# Pairing a minibinder with an Asticcacaulis PAS domain protein

An extended stretch of backbone offers hydrogen bonds to almost any strand that lies alongside it, so recognition must also draw on side chains. This site, on a PAS domain-containing protein from Asticcacaulis, sets such a stretch beside a helix and mixes nonpolar surface with charged groups. A binder must cover the one without stranding the other.

Target: MAHNSTIQFIDAWRALQETPQKAPARDAFDPTRMKSLMPQMLMLAAGDRNGGFTFRLAGGFIEQLHGGGLKGRDFTAMFAPAFQAPLIVALTSARHREQPLLLCVTASVGAETISAEILLTPLRNSAGLIDRFVGLYQPLGSPPDAFRLEAFYEGVPRAGLLSLKSARLQTADTPALPAHLRLVSIEGRLIA

Starting 64-residue minibinder: GVSEEEVIEFFRRFLREEFGIDPDEYVSNIRVVRLPDGRTFRVTFILRNGERKYEMIMTFEEVN

Backbone model:
């Protein structure tokens, strides 16, 4: 079960949709309707000309948690190398399908580990293209009062969300795979 | 059974339909290996994402 704030954000995004199959217009999204969540909000480029999913904005909570300004940094580079390629595929699918992506992650903060949900919802620009995700970084449990972000920003996805199995469980409609073949795993590594 | 050529054709369609990835523009070096169980296929390929390239493996299982 997702955290109540994550559900609030998803519900707000869905209320803006004109049809269930299409992402709402970016101009219709108003973060001030969820003011208490603004420190946890983020915006990513959704695969721009350079192929990245880079932070356009990150709330103060997120920047404090991860040790400074995030604008211009690659969101996928924050993850362990084994999960970067599957994450890129998941983000690309969410953009193509115009549906939310929910990541369950574990982040190392000094000697401590926290669990979090990172929700990403696609938005359509005035040209009709999906060029942004807007989302919510939601810790699962109390953050440490005295934690410091020292160089341990590795969000390790918890099992399931980077697999097609977990993605299907978190969407209202999952497209049927061909009856004779089923995707079992996605692996990858950066080579250039 | 499914042939390796049929797996390649399925894979290209799968990328377009499930991920919106045009294999003619973003994918190269597609190779398929049938695993010893006869029902599992490992598809290896290069994915270009902007200026980055990833060596990728997608594994598919035949089901009834």
């Amino acid at each position: 079960m997702a955290h109540n704030s994550t559900i609030q954000f998803i519900d707000a995004w869905r209320a803006l949709q004109e049809t269930p199959q299409k992402a709402p217009a970016r101009d219709a999204f108003d973060p001030t309707r969820m003011k208490s969540l603004m420190p946890q909000m983020l915006m990513l480029a959704a695969g721009d000309r350079n192929g990245g999913f880079t932070f356009r904005l990150a709330g103060g909570f997120i920047e404090q948690l991860h040790g400074g300004g995030l604008k211009g940094r690659d969101f996928t580079a924050m993850f362990a190398p084994a999960f970067q390629a599957p994450l890129i595929v998941a983000l690309t699918s969410a953009r193509h399908r115009e549906q939310p992506l929910l990541l369950c992650v574990t982040a190392s903060v000094g000697a401590e580990t926290i669990s979090a949900e990172i929700l990403l919802t696609p938005l359509r620009n005035s040209a009709g293209l999906i060029d942004r995700f807007v989302g919510l970084y939601q810790p699962l449990g109390s953050p440490p009062d005295a934690f410091r972000l020292e160089a341990f920003y590795e969000g390790v996805p918890r099992a399931g969300l980077l697999s097609l199995k977990s993605a299907r469980l978190q969407t209202a409609d999952t497209p049927a795979l061909p009856a004779h073949l089923r995707l079992v795993s996605i692996e990858g590594r950066l080579i250039a | 059974g499914v042939s390796e050529e049929e797996v390649i054709e399925f894979f290209r369609r799968f990328l377009r339909e499930e991920f919106g990835i045009d294999p003619d523009e973003y994918v190269s070096n597609i190779r398929v290996v049938r695993l010893p169980d006869g029902r599992t296929f490992r598809v290896t390929f290069i994915l270009r994402n902007g200026e980055r390239k990833y060596e990728m493996i997608m594994t598919f299982e035949e089901v009834n």

All structures and changes in binding described here come from computation rather than measurement. Each mutant is made from, and compared with, the best design so far, called the template. Mutations always refer to the binder.

## The pairing strand and first helix

Predicted binding after F14L/M56V/E61G deteriorates sharply. In the template, F14 touches target L183, M56 touches target A85, and E61 makes backbone hydrogen bonds and a salt bridge with target R182. The mutant has no reliable pose, so the damage cannot be localized.

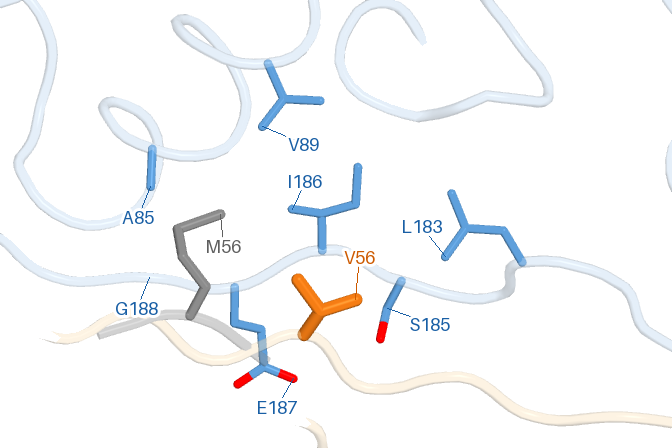
M56V laid onto the earlier pose near target A85, V89 and I186, with the old side chain gray, the new one orange and target residues blue. These views use one predicted model apiece and draw its polar contacts as dashes; a bond that most other predictions lack is treated as absent in the text.

Relative to the template, M58R/E61Y greatly weakens the computed association. Again the pose is uncertain. The mutations remove E61's charge and put arginine where M58 meets target L183 and I186, a nonpolar setting that probably accommodates it poorly.

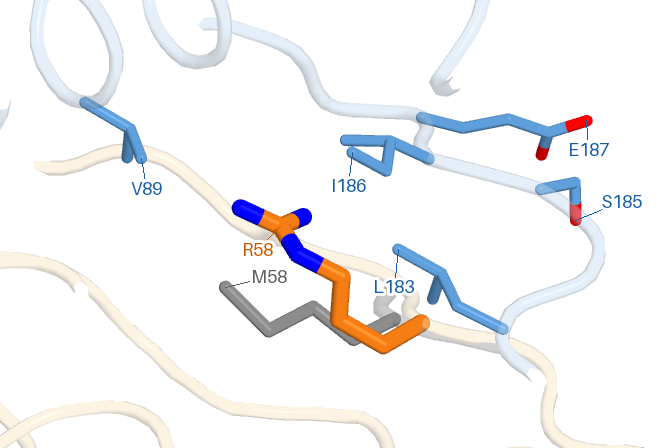
M58R near target V89, L183 and I186.

The prediction for F10Y/E18D/M58A is impaired binding. Y10 still touches target L181 and hydrogen-bonds to its backbone, but the shorter D18 loses the salt bridge to target R97, and A58 only grazes target L183 and I186. Either shortening could be responsible.

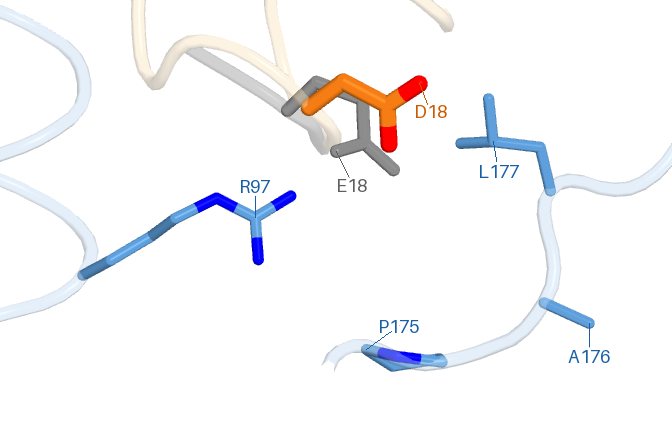
E18D near target R97, P175 and L177.

The model indicates that R52K/F60L weakens the interface. K52 preserves arginine's salt bridge to target D74 and contact with target L190. L60 keeps target L183 but loses target R182, making the missing ring the likelier cause.

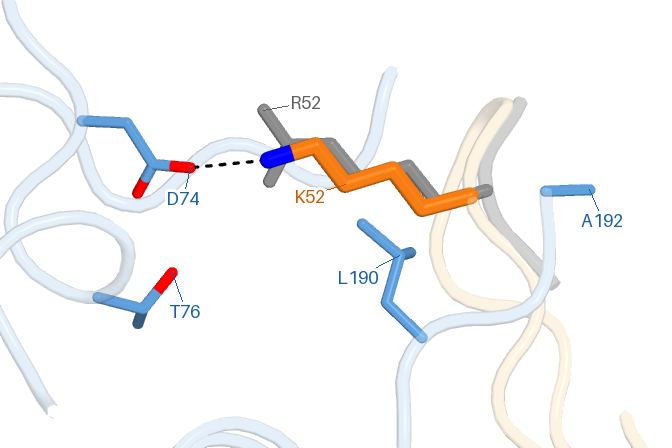
R52K near target D74 and L190.

Predicted binding improves after F14H/F19Y/I57V, and this mutant becomes the template. Y19 retains contact with target V89 and S93 and adds a backbone hydrogen bond to S93. H14 largely withdraws from target L183, while V57 maintains backbone pairing with target E187. Elsewhere, binder Y26 reaches target H96 and binder R42 forms a salt bridge with target E187. The gain cannot be assigned to one mutation.

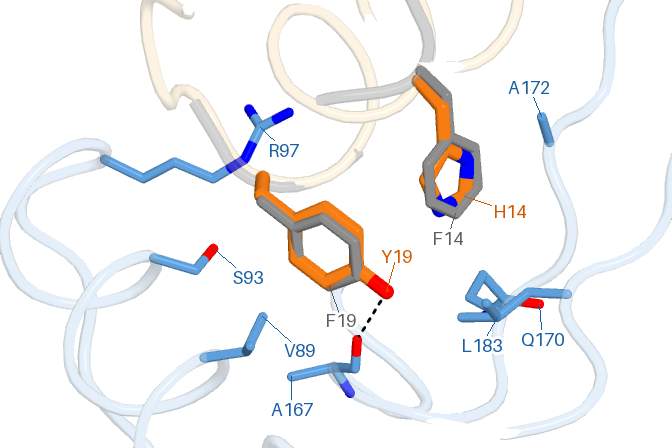
F19Y and F14H, with the old binder laid onto the new pose, near target V89, S93 and L183.

## The second strand and nonpolar core

Against this template, R42E/N49R weakens the computed association. Charge reversal at position 42 removes the salt bridge to target E187. R49 of the binder touches target I88 but gives up asparagine's hydrogen bonds to target G51 and R95. Both losses may contribute.

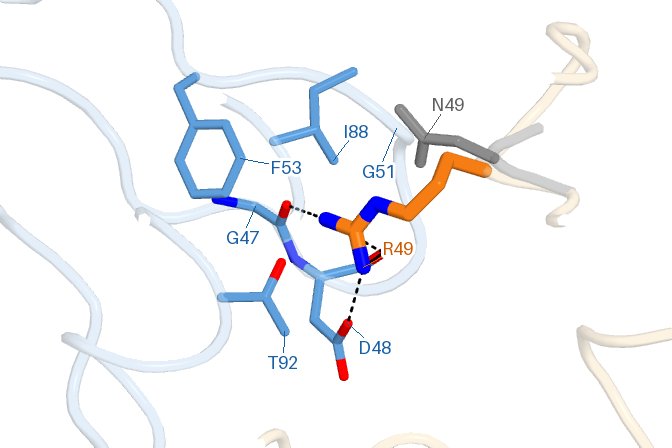
N49R, with the old binder laid onto the new pose, near target G51, F53 and I88.

For E55F/F60I, the model gives severely impaired binding. F55 keeps the backbone pairing with target R189 but cannot form its salt bridge. F60 spans target L181, R182 and L183, whereas I60 reaches only L181. As with leucine, an aliphatic replacement seems unable to cover what the ring covers.

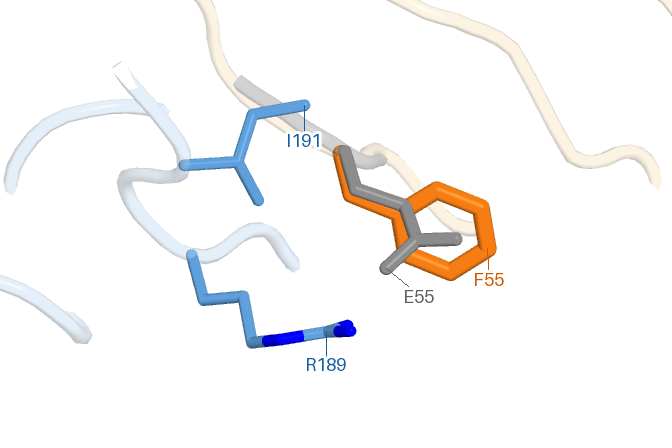
E55F, with the old binder laid onto the new pose, beside target R189 and I191.

V7Y/G20T/M58Y is predicted to weaken the interface. Y7 keeps valine's contact with target L181, and T20 adds a backbone hydrogen bond to target H96. Y58 retains target L183 and I186 but loses target V89, suggesting that flexible methionine fits this space better than a rigid ring.

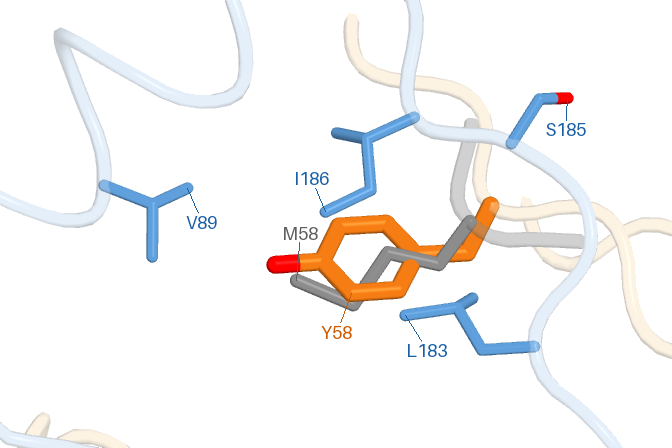
M58Y near target V89, L183 and I186.

Computed binding after F10M/F41W deteriorates. M10 trades target L177 for P178 and H180 while keeping L181. W41, despite its size, scarcely reaches target L181, which F41 contacts directly. Shape may matter more here than nonpolar bulk.

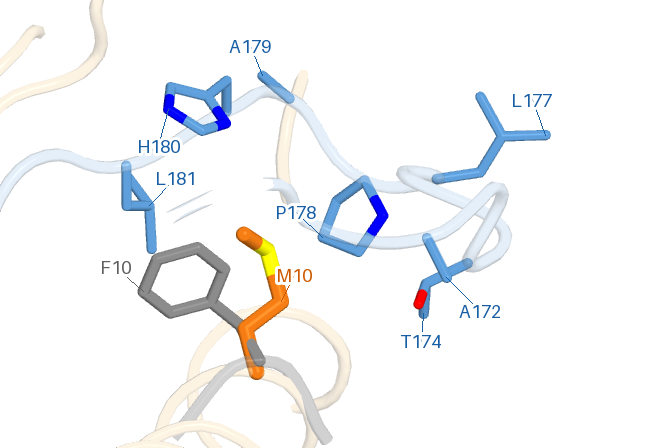
F10M near target L177, P178, H180 and L181.

Relative to the template, E17Q/M56Q leaves the predicted association about the same. Q17 keeps the backbone hydrogen bond to target R97 and touches target L177. Q56 has only glancing contacts where methionine meets target A85 and G188, so that packing appears dispensable. The template is retained.

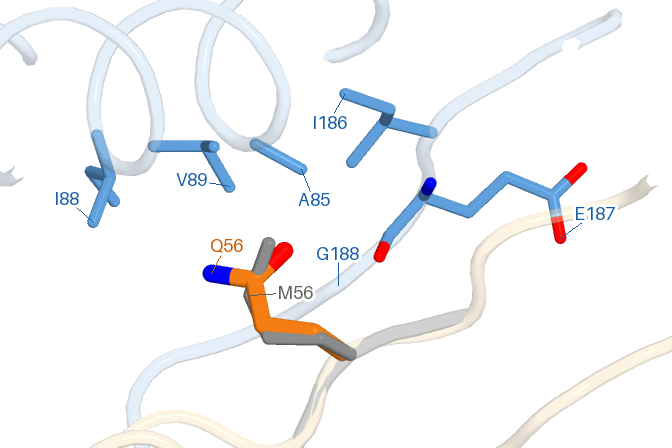
M56Q near target A85, I88 and G188.

## The helix face and interface rim

The prediction for L47W/K53L is greatly improved binding, and both mutations are carried forward. L47 only brushes target I88 and T92, whereas W47 lies against I88, V89 and T92. L53 reproduces lysine's backbone pairing and contacts with target I191 and A192. Binder Y26 also gains a hydrogen bond to target H96. The broad indole covering nonpolar helix surface is the likeliest explanation, although it is not tested alone.

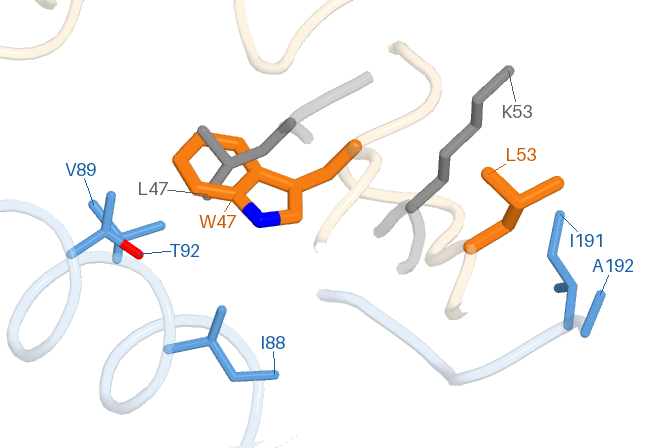
K53L and L47W near target I88, V89, T92, I191 and A192.

In the model, E18Y/N49Q/E51I leaves interface strength essentially intact, and the template stands. Y18 gains contact with target L177 and a backbone hydrogen bond to target R97. Q49 loses the hydrogen bond to target G51, and I51 loses backbone pairing with target R49. These changes may offset one another.

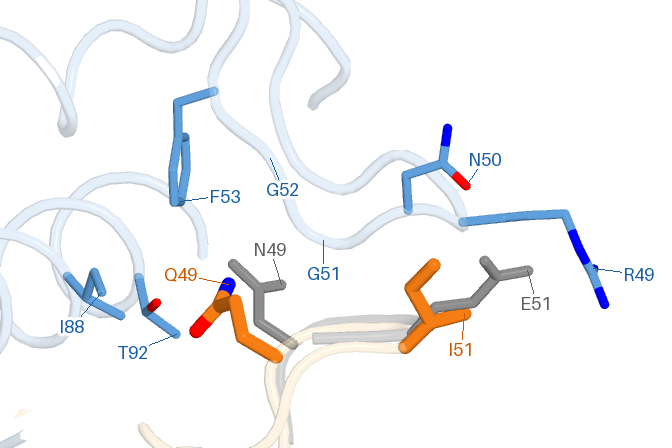
N49Q and E51I near target R49, N50, G51 and I88.

Predicted binding after F10K/E51S deteriorates. K10 keeps target L181 and exchanges target A179 for P178, bringing charge into a nonpolar patch. S51 replaces pairing with target R49 by a hydrogen bond to the backbone of target N50. Since the preceding mutant tolerates losing that pairing, lysine is the stronger suspect.

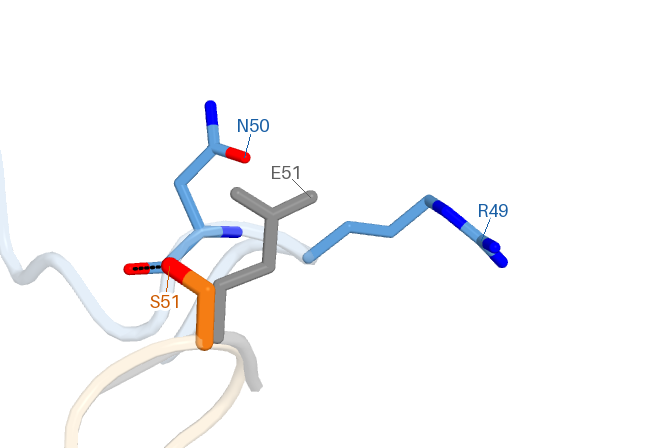
E51S beside target R49 and N50.

E55M/V63Y does not appreciably alter the computed association and is not kept. M55 loses the salt bridge to target R189 but preserves backbone pairing, as Y63 does with target H180. That salt bridge thus looks optional, which points to F60I or the bulk of F55 in the earlier E55F/F60I result.

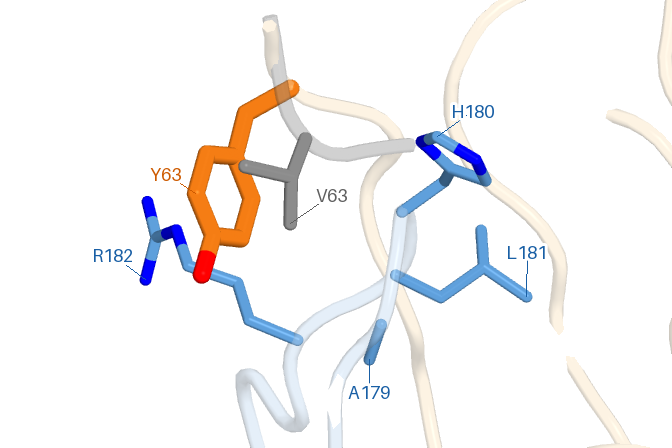
V63Y near target H180, L181 and R182.

The model returns improved binding for E18I/N49D, which becomes the template. Where E18 only skims target R97, I18 makes a backbone hydrogen bond to it and nonpolar contacts with target P175 and L177. D49 shifts its hydrogen bond from the backbone of target G51 to that of G52. The salt bridge between binder R42 and target E187, absent from the previous template, reappears. Either mutation may supply the gain.

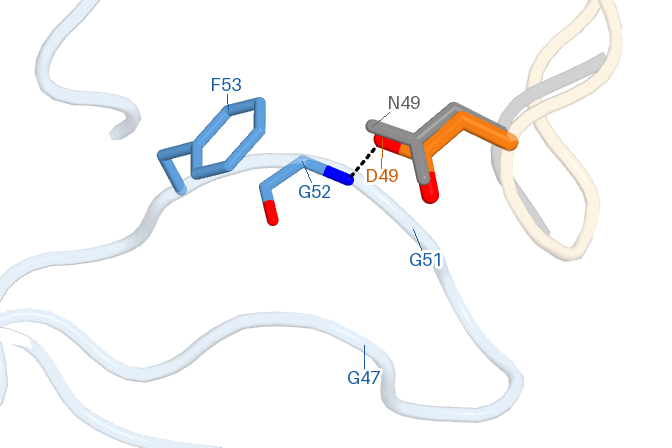
N49D near target G51, G52 and F53.

Y26L/R42K/E51Q is predicted to leave the interface about as strong and is not adopted. L26 loses hydrogen bonds to target R95 and H96, K42 has no steady partner, and Q51 keeps backbone pairing but not the salt bridge with target R49. The contacts do not explain why these losses cost so little.

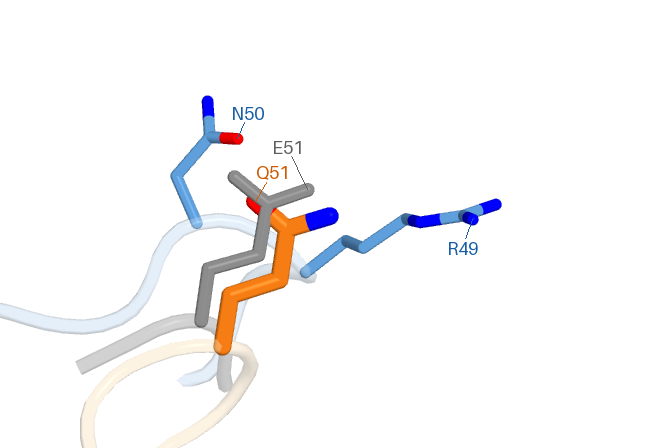
E51Q beside target R49 and N50.

## The assembled interface

The best design carries F14H/E18I/F19Y/L47W/N49D/K53L/I57V. It has a confidently modelled interface and is predicted to bind far better than the starting design.

Final sequence: GVSEEEVIEFFRRHLREIYGIDPDEYVSNIRVVRLPDGRTFRVTFIWRDGERLYEMVMTFEEVN

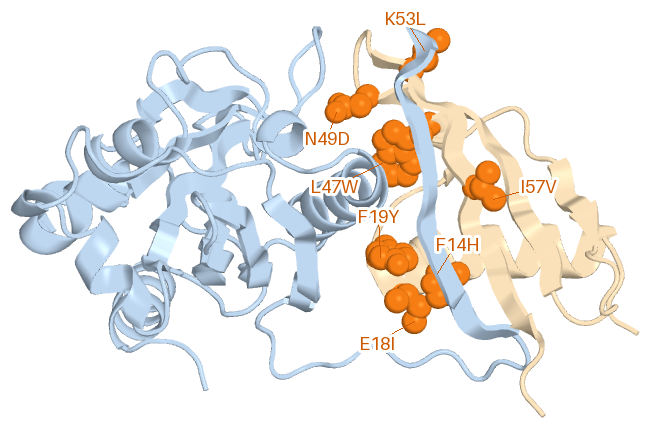
The final complex, with the target pale blue, the binder pale orange and side chains that differ from the start as orange spheres.

The predictions favor a binder whose residues 53 to 63 run along target residues 180 to 192, joined by backbone hydrogen bonds and flanked by well-fitted nonpolar side chains. Phenylalanine at binder positions 10, 41 and 60 and methionine at 58 cover the region around target L181, L183 and I186. Tryptophan at 47 and tyrosine at 19 suit the target helix from I88 to S93. Isoleucine at 18 reaches target P175 and L177, and a short hydrogen-bond acceptor at 49 suits the backbone around target G51 and G52.

Because every mutant combines changes, these preferences remain inferences. The predictions discourage positive charge at binder positions 10 and 58, alanine or tyrosine at 58, aliphatic replacements at 60 and tryptophan at 41. E61, which pairs with target R182, is prudent to retain, whereas the salt bridges from binder positions 42, 51 and 55 appear negotiable.